Designing a minibinder for a Cellulomonas SCP2 domain-containing protein

The target is an SCP2 domain-containing protein from an unclassified Cellulomonas, or possibly one domain of it.

Target sequence: MSVSAVGTRGWAARPWQSKASVSVQSSRLTAARMVELAVEASRHVQDDRGWVAVRDRGAMRVDLRIRDMVRDDGAEVMQFHVEMALGAGRVTARSSVDSFQVKESGLAGLVSAGNKKILGYSAYERYMEVFGALVSADDPAAQVSFTSGK

Starting binder sequence: MRKRPGETEAEFARRILNDPGIYEEIRNNYSFSEAVKLLREEGFRPRAAVIFAQAIKSGSRESKEEFLRDFSR

In silico complex, binder last:
Amino acid sequence: MSVSAVGTRGWAARPWQSKASVSVQSSRLTAARMVELAVEASRHVQDDRGWVAVRDRGAMRVDLRIRDMVRDDGAEVMQFHVEMALGAGRVTARSSVDSFQVKESGLAGLVSAGNKKILGYSAYERYMEVFGALVSADDPAAQVSFTSGK
Amino acid sequence: MRKRPGETEAEFARRILNDPGIYEEIRNNYSFSEAVKLLREEGFRPRAAVIFAQAIKSGSRESKEEFLRDFSR
Repeated sequence: MSVSAVGTRGWAARPWQSKASVSVQSSRLTAARMVELAVEASRHVQDDRGWVAVRDRGAMRVDLRIRDMVRDDGAEVMQFHVEMALGAGRVTARSSVDSFQVKESGLAGLVSAGNKKILGYSAYERYMEVFGALVSADDPAAQVSFTSGK
Repeated sequence: MRKRPGETEAEFARRILNDPGIYEEIRNNYSFSEAVKLLREEGFRPRAAVIFAQAIKSGSRESKEEFLRDFSR
């Protein structure tokens, strides 16, 4: 399976936006429930920010993609996943970007690699917020944290 | 705006969506997390508050119609 031309590169060279993630931890929810919530979150991020859809659903992992619905043909601009882990009586879930495309800009040469923007980030950001909020709605004691990648 | 006695959650959501002053205030001047908190305080159940907040922040007519359809199920 091939990855896009701007797929995974060395971590230090990646734009900050491509390092962003949400992490959740719950002692009440199951991995199966976390998978359900990760899938459900995608249904609520289908608008002008981008169209989030599930690519694959496993017992401990959901793979997702984002299409840019404003661009011609609704091109896929990002793939990401949410992966669950069990430990110490708790379930954790963490998002991570797998492939992305950098925004083209006439001023792109003025922006360092880490500060360049990626396509689909607005939808990814909202997805992380919605997923975290759905977890909190199910378990008010769940820990939800966001990493900006900065 | 407050939920009325006897009003269902879906009826209240429709009143908010049809009040441009309230709808636009939430959409334009609240972050997503602030909107969730506000809707919880106004009487929406936790999950409904999340879904409705996102419907408002999305802002498209299609998103509002889709929310009302799904919410009424």

All structures and outcomes described here are computed predictions, not experimental measurements.

Variant 1. The changes R47E and S58N, both in the binder's fourth helix, make a far poorer predicted binder than the starting design. Binder Arg47 forms a salt bridge with target Glu40, despite lying near the positive target Arg33, and binder Ser58 rests against target Asp47. The variant has no reliable docked position. Glutamate would turn the attraction to Glu40 into repulsion, a plausible cause, though the larger asparagine may contribute. The starting sequence remains the working design.

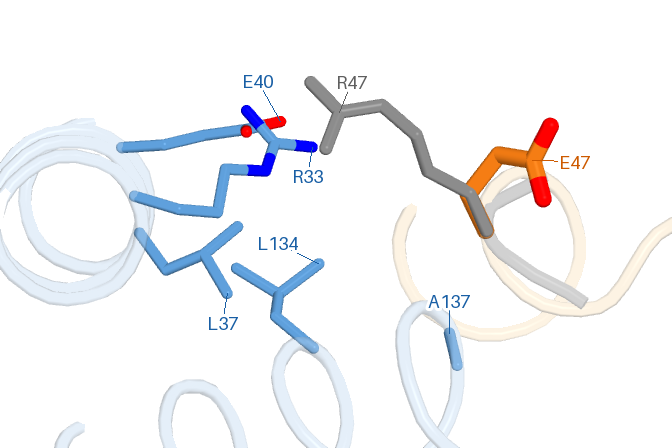
R47E overlaid on the earlier pose near target Arg33 and Glu40, with the old side chain gray, the new one orange and target residues blue. Here and below, any dashes link polar atoms that lie close in one sampled model; the text goes by what most predictions agree on, which may be fewer bonds.

Variant 2. With S60N in a loop and S63N in the fifth helix, the binder ranks about the same. Binder position 60 has no stable contact with either side chain, and asparagine at 63 loses only the serine's faint brush with target Gln46. Swapping small polar residues at the margin appears to matter little, and neither change is kept.

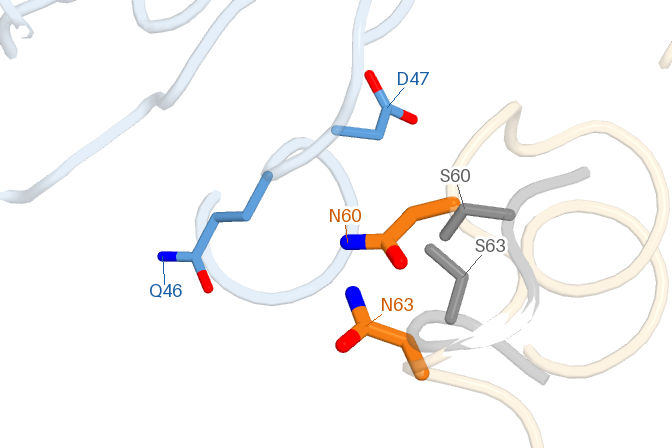
S60N and S63N, with target Gln46 and Asp47.

Variant 3. Combining R47M and I51L in the fourth helix gives what is expected to be a much weaker binder. No dependable placement is found for it. Methionine is long like arginine but uncharged, so it cannot keep the salt bridge to target Glu40. Leucine branches differently from binder Ile51 and may fit less well against target His44. Either could be responsible, and both are dropped.

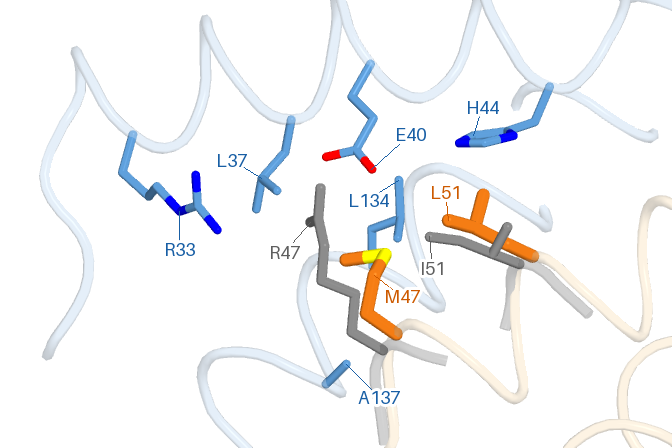
R47M and I51L overlaid on the earlier pose, with target residues including Glu40 and His44.

Variant 4. The pair E24L, in the second helix, and A53G, in the fourth, ranks higher. Neither binder position touches the target consistently before or after, so contacts do not explain the gain. Glycine usually destabilizes a helix, but removing a methyl group might let this one settle differently. That is only a guess, and the leucine could matter instead. Both changes enter the working design.

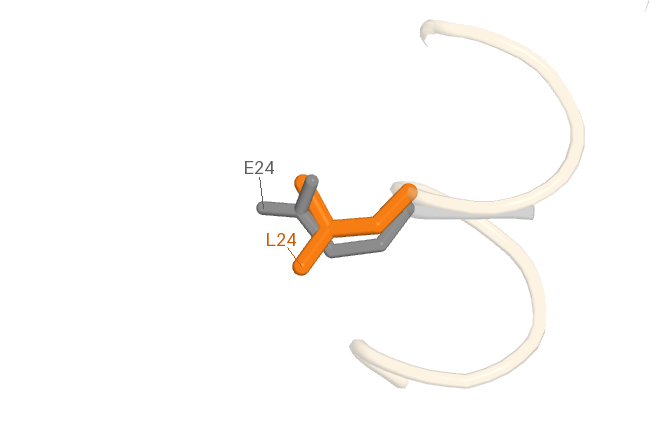
E24L, with no target residue near enough to draw.

Variant 5. Introducing S58T and S63L drops the binder far below the working design in rank. Binder Ser58 sits against target Asp47, while Ser63 has no steady partner, and the variant cannot be placed with confidence. Threonine keeps the hydroxyl but adds a methyl group that could crowd Asp47, and leucine brings nonpolar bulk to the fifth helix. This pair alone cannot separate the two effects, and it is set aside.

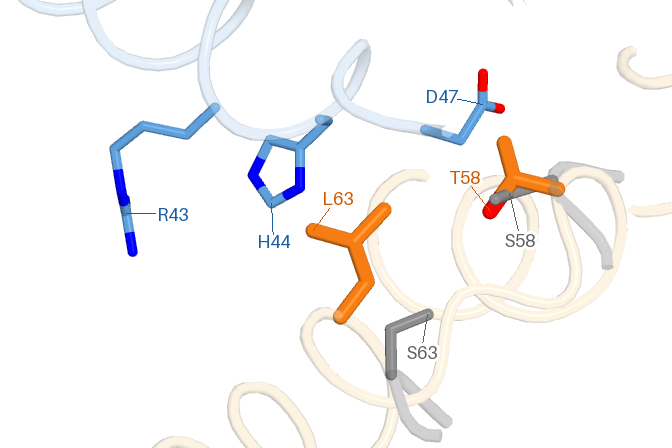
S58T and S63L, with target Arg43, His44 and Asp47.

Variant 6. Next come F32Y in the third helix and Q54W in the fourth, which yield a far poorer predicted binder. Binder Phe32 lies against target Arg126, Glu129, Val130 and Ala133. Binder Gln54 hydrogen-bonds to target Arg126 and the His44 backbone, and nestles against those residues and Val130. The variant's binding mode is uncertain. Tryptophan probably cannot reproduce those bonds in the available space, and tyrosine's hydroxyl may also be awkward to accommodate. The working design stands.

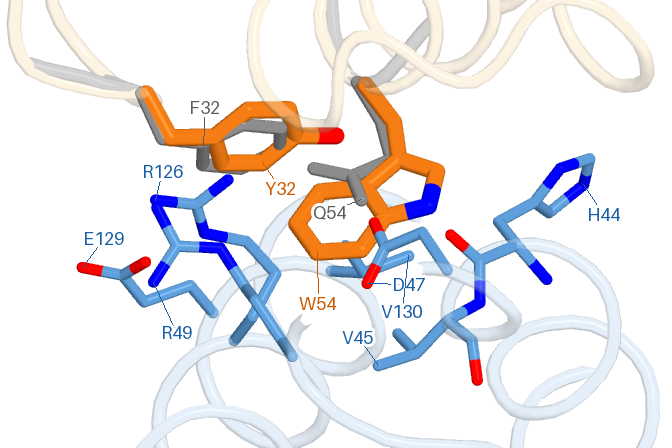
F32Y and Q54W overlaid on the earlier pose, with target residues including His44, Arg126 and Val130.

Variant 7. Placing leucine at the same positions, F32L and Q54L, is expected to weaken binding greatly. Again no convincing complex emerges. Leucine lacks the broad, flat face of binder Phe32, and its side chain cannot make the hydrogen bonds of Gln54. Hydrophobicity alone therefore seems insufficient for this pair of sites, and neither change is retained.

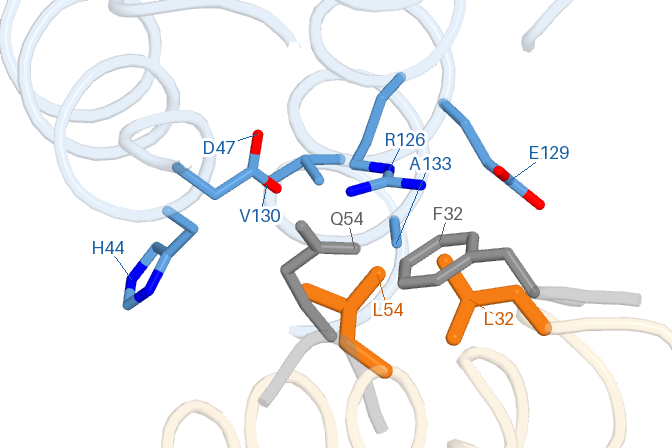
F32L and Q54L, with target residues including His44, Arg126, Val130 and Ala133.

Variant 8. A binder carrying P46S and R47N in the fourth helix ranks much lower and has no well-defined position on the target. Binder Pro46 offers a rigid, nonpolar ring to target Ala137, which serine cannot mimic. Asparagine is too short and lacks the charge to replace the bridge from Arg47 to target Glu40. Every replacement of Arg47 so far accompanies a large loss, suggesting that its charge matters, although each comes with a second change. Both original residues stay.

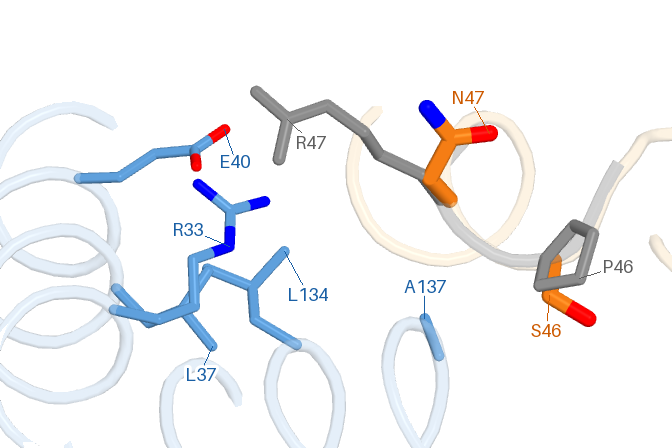
P46S and R47N overlaid on the earlier pose, with target residues including Glu40 and Ala137.

Variant 9. Q54N together with S63L produces a far better predicted binder. Binder Asn54, one methylene shorter than glutamine, keeps the hydrogen bonds to target Arg126 and the His44 backbone, as well as the contact with Val130. It no longer packs against His44 or Arg126, and binder Phe32 also loses touch with Arg126. Meanwhile Leu63 gains a contact with target His44, whose ring offers a flat surface for a nonpolar side chain. A more compact amide and this added packing may both help. S63L also appears in variant 5, so the loss there probably reflects Thr58 or the leucine's different surroundings. Both changes join the working design.

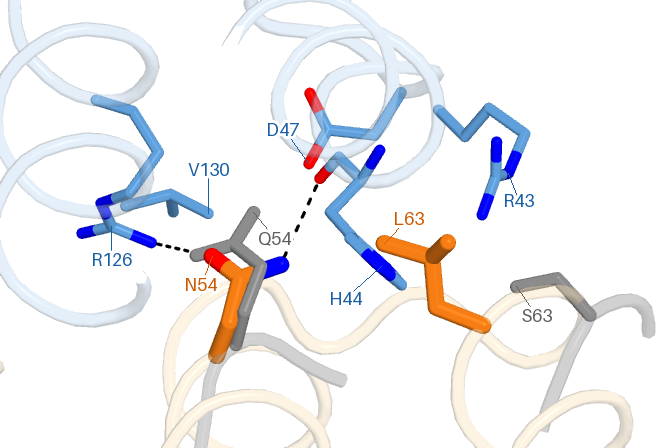
Q54N and S63L, with target residues including His44, Arg126 and Val130.

Variant 10. P20E in the second helix and R73Q at the C-terminus leave the ranking essentially unchanged. Neither binder position has a lasting target contact, before or after. The pair makes the binder more negative, apparently to little effect away from the interface, and is not carried forward.

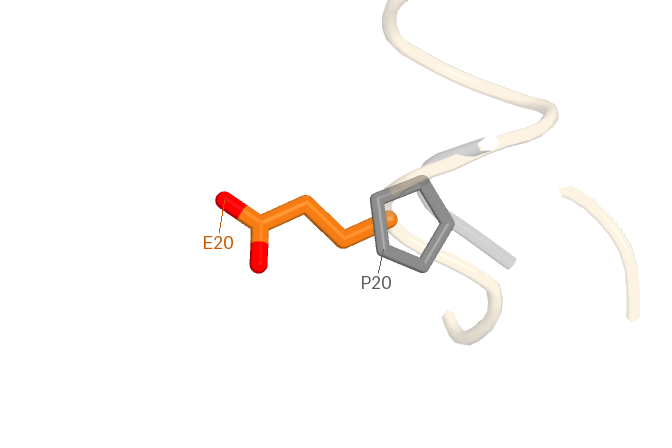
P20E, with no target residue within drawing range.

Variant 11. When P20E is paired with K64A in the fifth helix, the result is a poorer predicted binder. Neither position engages the target in either form. Elsewhere, binder Ser58 gains a hydrogen bond to target Arg126, so the contacts do not account for the decline. An extra hydrogen bond in a model is no guarantee of a better design, and the working design is unchanged.

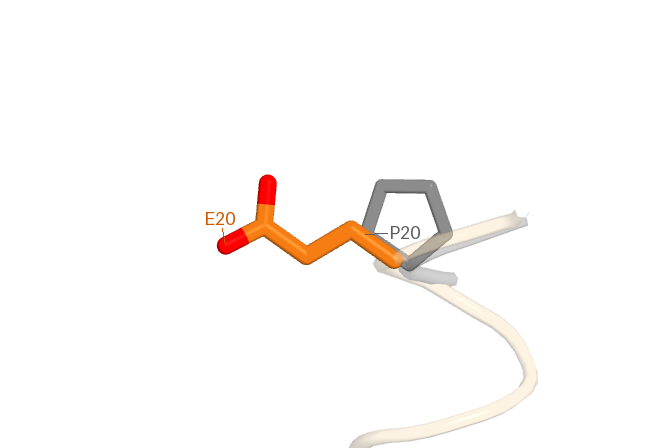
P20E, shown without target residues because none is close enough.

Variant 12. P20E with E66D, in the fifth helix, ranks about level with the working design. Aspartate preserves the negative charge of binder Glu66 on a shorter side chain, and neither changed position holds a steady target contact here. Together with variant 10, this suggests that Glu20 is broadly tolerated. Neither change is adopted.

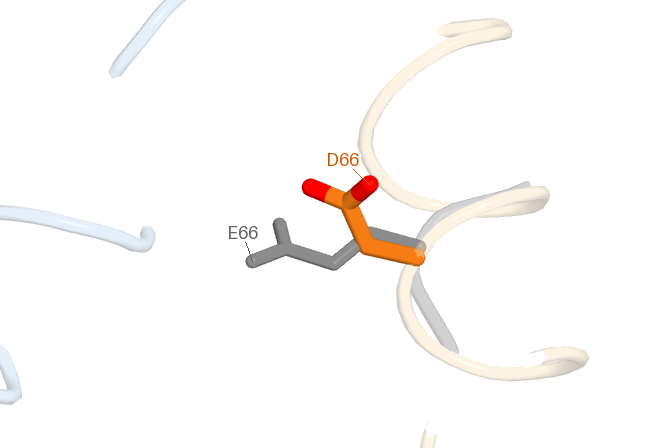
E66D, with no target residue near enough to show.

Variant 13. With F32Q and L63M, the design is expected to be a much weaker binder, and its docking becomes unreliable. Polar glutamine replaces the binder ring that covers target Glu129, Val130 and Ala133, while flexible methionine replaces the leucine against target His44. Losing the ring looks like the larger chemical disruption, but the methionine cannot be cleared of a role. Phe32 and Leu63 remain.

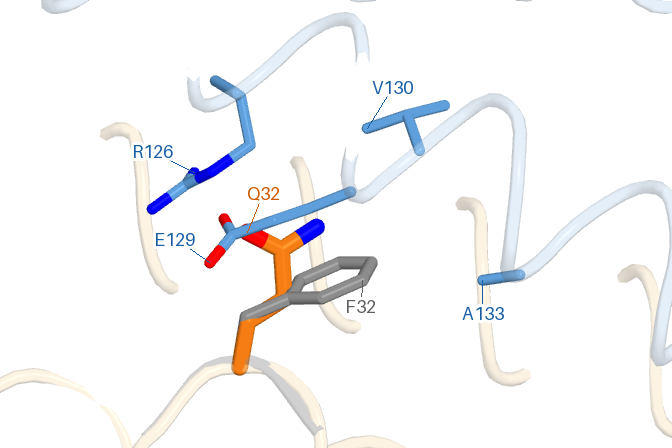
F32Q overlaid on the earlier pose, with target Arg126, Glu129, Val130 and Ala133.

Variant 14. The changes V50W and K57W in the fourth helix rank far lower. Binder Val50 fits against target Ala133 and Leu134, whereas Lys57 only grazes target Arg49 and Arg126. No trustworthy arrangement is found with the tryptophans. A large ring in the valine's place could well push the helices apart, though the added bulk at 57 may also interfere. The pair is discarded.

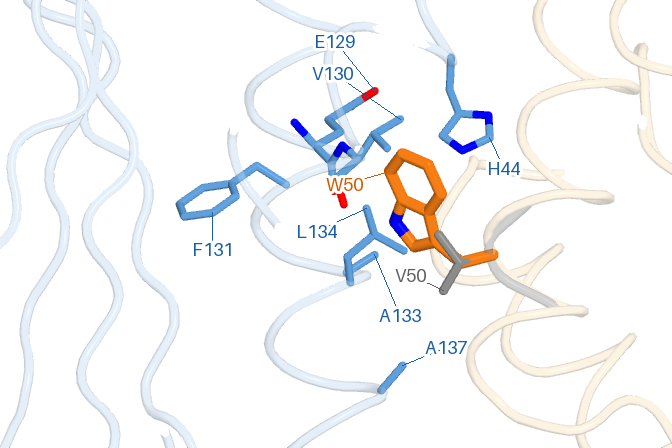
V50W overlaid on the earlier pose, with target residues including Val130, Ala133 and Leu134.

Variant 15. Applying F32Y and N54W gives a much poorer predicted binder, with no settled position on the target. These are the same replacements as in variant 6, now with binder Leu63 present. Tryptophan would again displace the amide that links target Arg126 and the His44 backbone, and tyrosine would add a hydroxyl to the ring beside target Val130. Their separate effects remain unknown, and neither is kept.

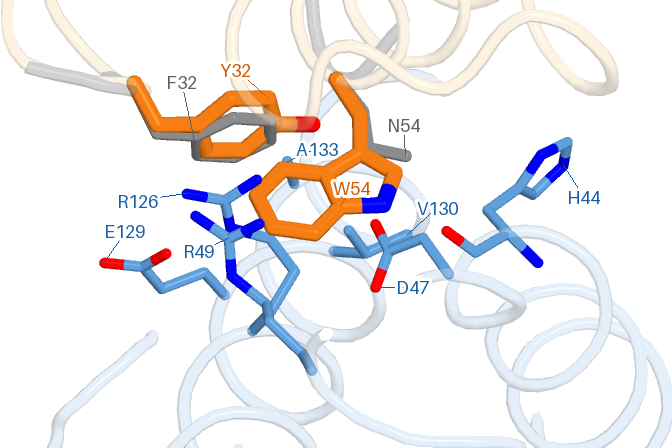
F32Y and N54W overlaid on the earlier pose, with target residues including His44, Arg126 and Val130.

Variant 16. E42R in the third helix, combined with K64A, is expected to make a stronger binder. Neither position contacts the target steadily, before or after. Binder Ser58 gains a hydrogen bond to target Arg126, but the same bond and K64A both occur in the lower-ranked variant 11, so neither is a sufficient explanation. The charge reversal at 42 may act indirectly, although it is never tested alone. Both changes pass into the working design.

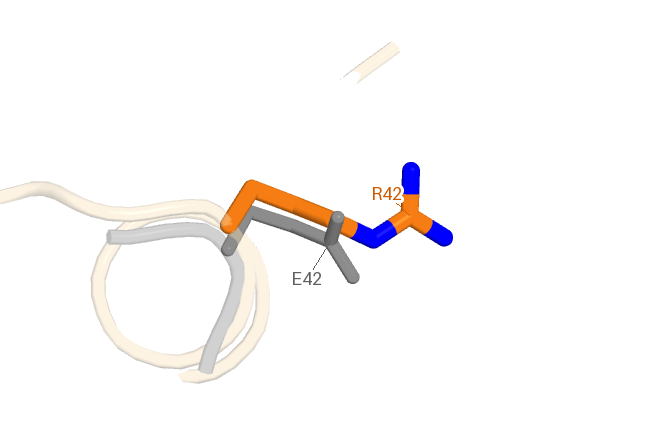
E42R, with no target residue close enough to appear.

The design from variant 16 is the best overall and ranks far higher than the start. It carries E24L, E42R, A53G, Q54N, S63L and K64A, and its interface is predicted with confidence.

Final binder sequence: MRKRPGETEAEFARRILNDPGIYLEIRNNYSFSEAVKLLRERGFRPRAAVIFGNAIKSGSRELAEEFLRDFSR

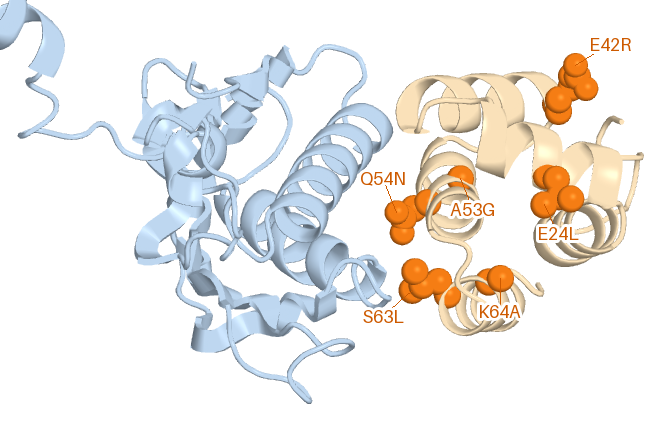
The whole final complex, with the target pale blue, the binder pale orange and side chains that differ from the start as orange spheres.

For this target, the predictions favor an interface built around the binder's fourth helix. Nonpolar binder residues cover the target's helical surface: Phe32 against Glu129, Val130 and Ala133, a compact Val50 against Ala133 and Leu134, and Pro46 against Ala137. Aliphatic Ile51 and Leu63 both meet target His44. A short amide at binder position 54 links target Arg126 to the His44 backbone, and the small hydroxyl-bearing Ser58 bonds to target Asp47 and Arg126. Complementary charges complete the final model, with binder Arg47 facing target Glu40, and binder Glu66 and Asp70 facing target Arg43, although no variant establishes the value of those last bridges.

The predictions argue against removing the positive charge at binder position 47, replacing Phe32, enlarging positions 50 or 58, or putting a bulky or nonpolar side chain at 54. Because every change comes in a pair, these preferences are inferences, best supported at 32, 47 and 54, where several replacements are tried.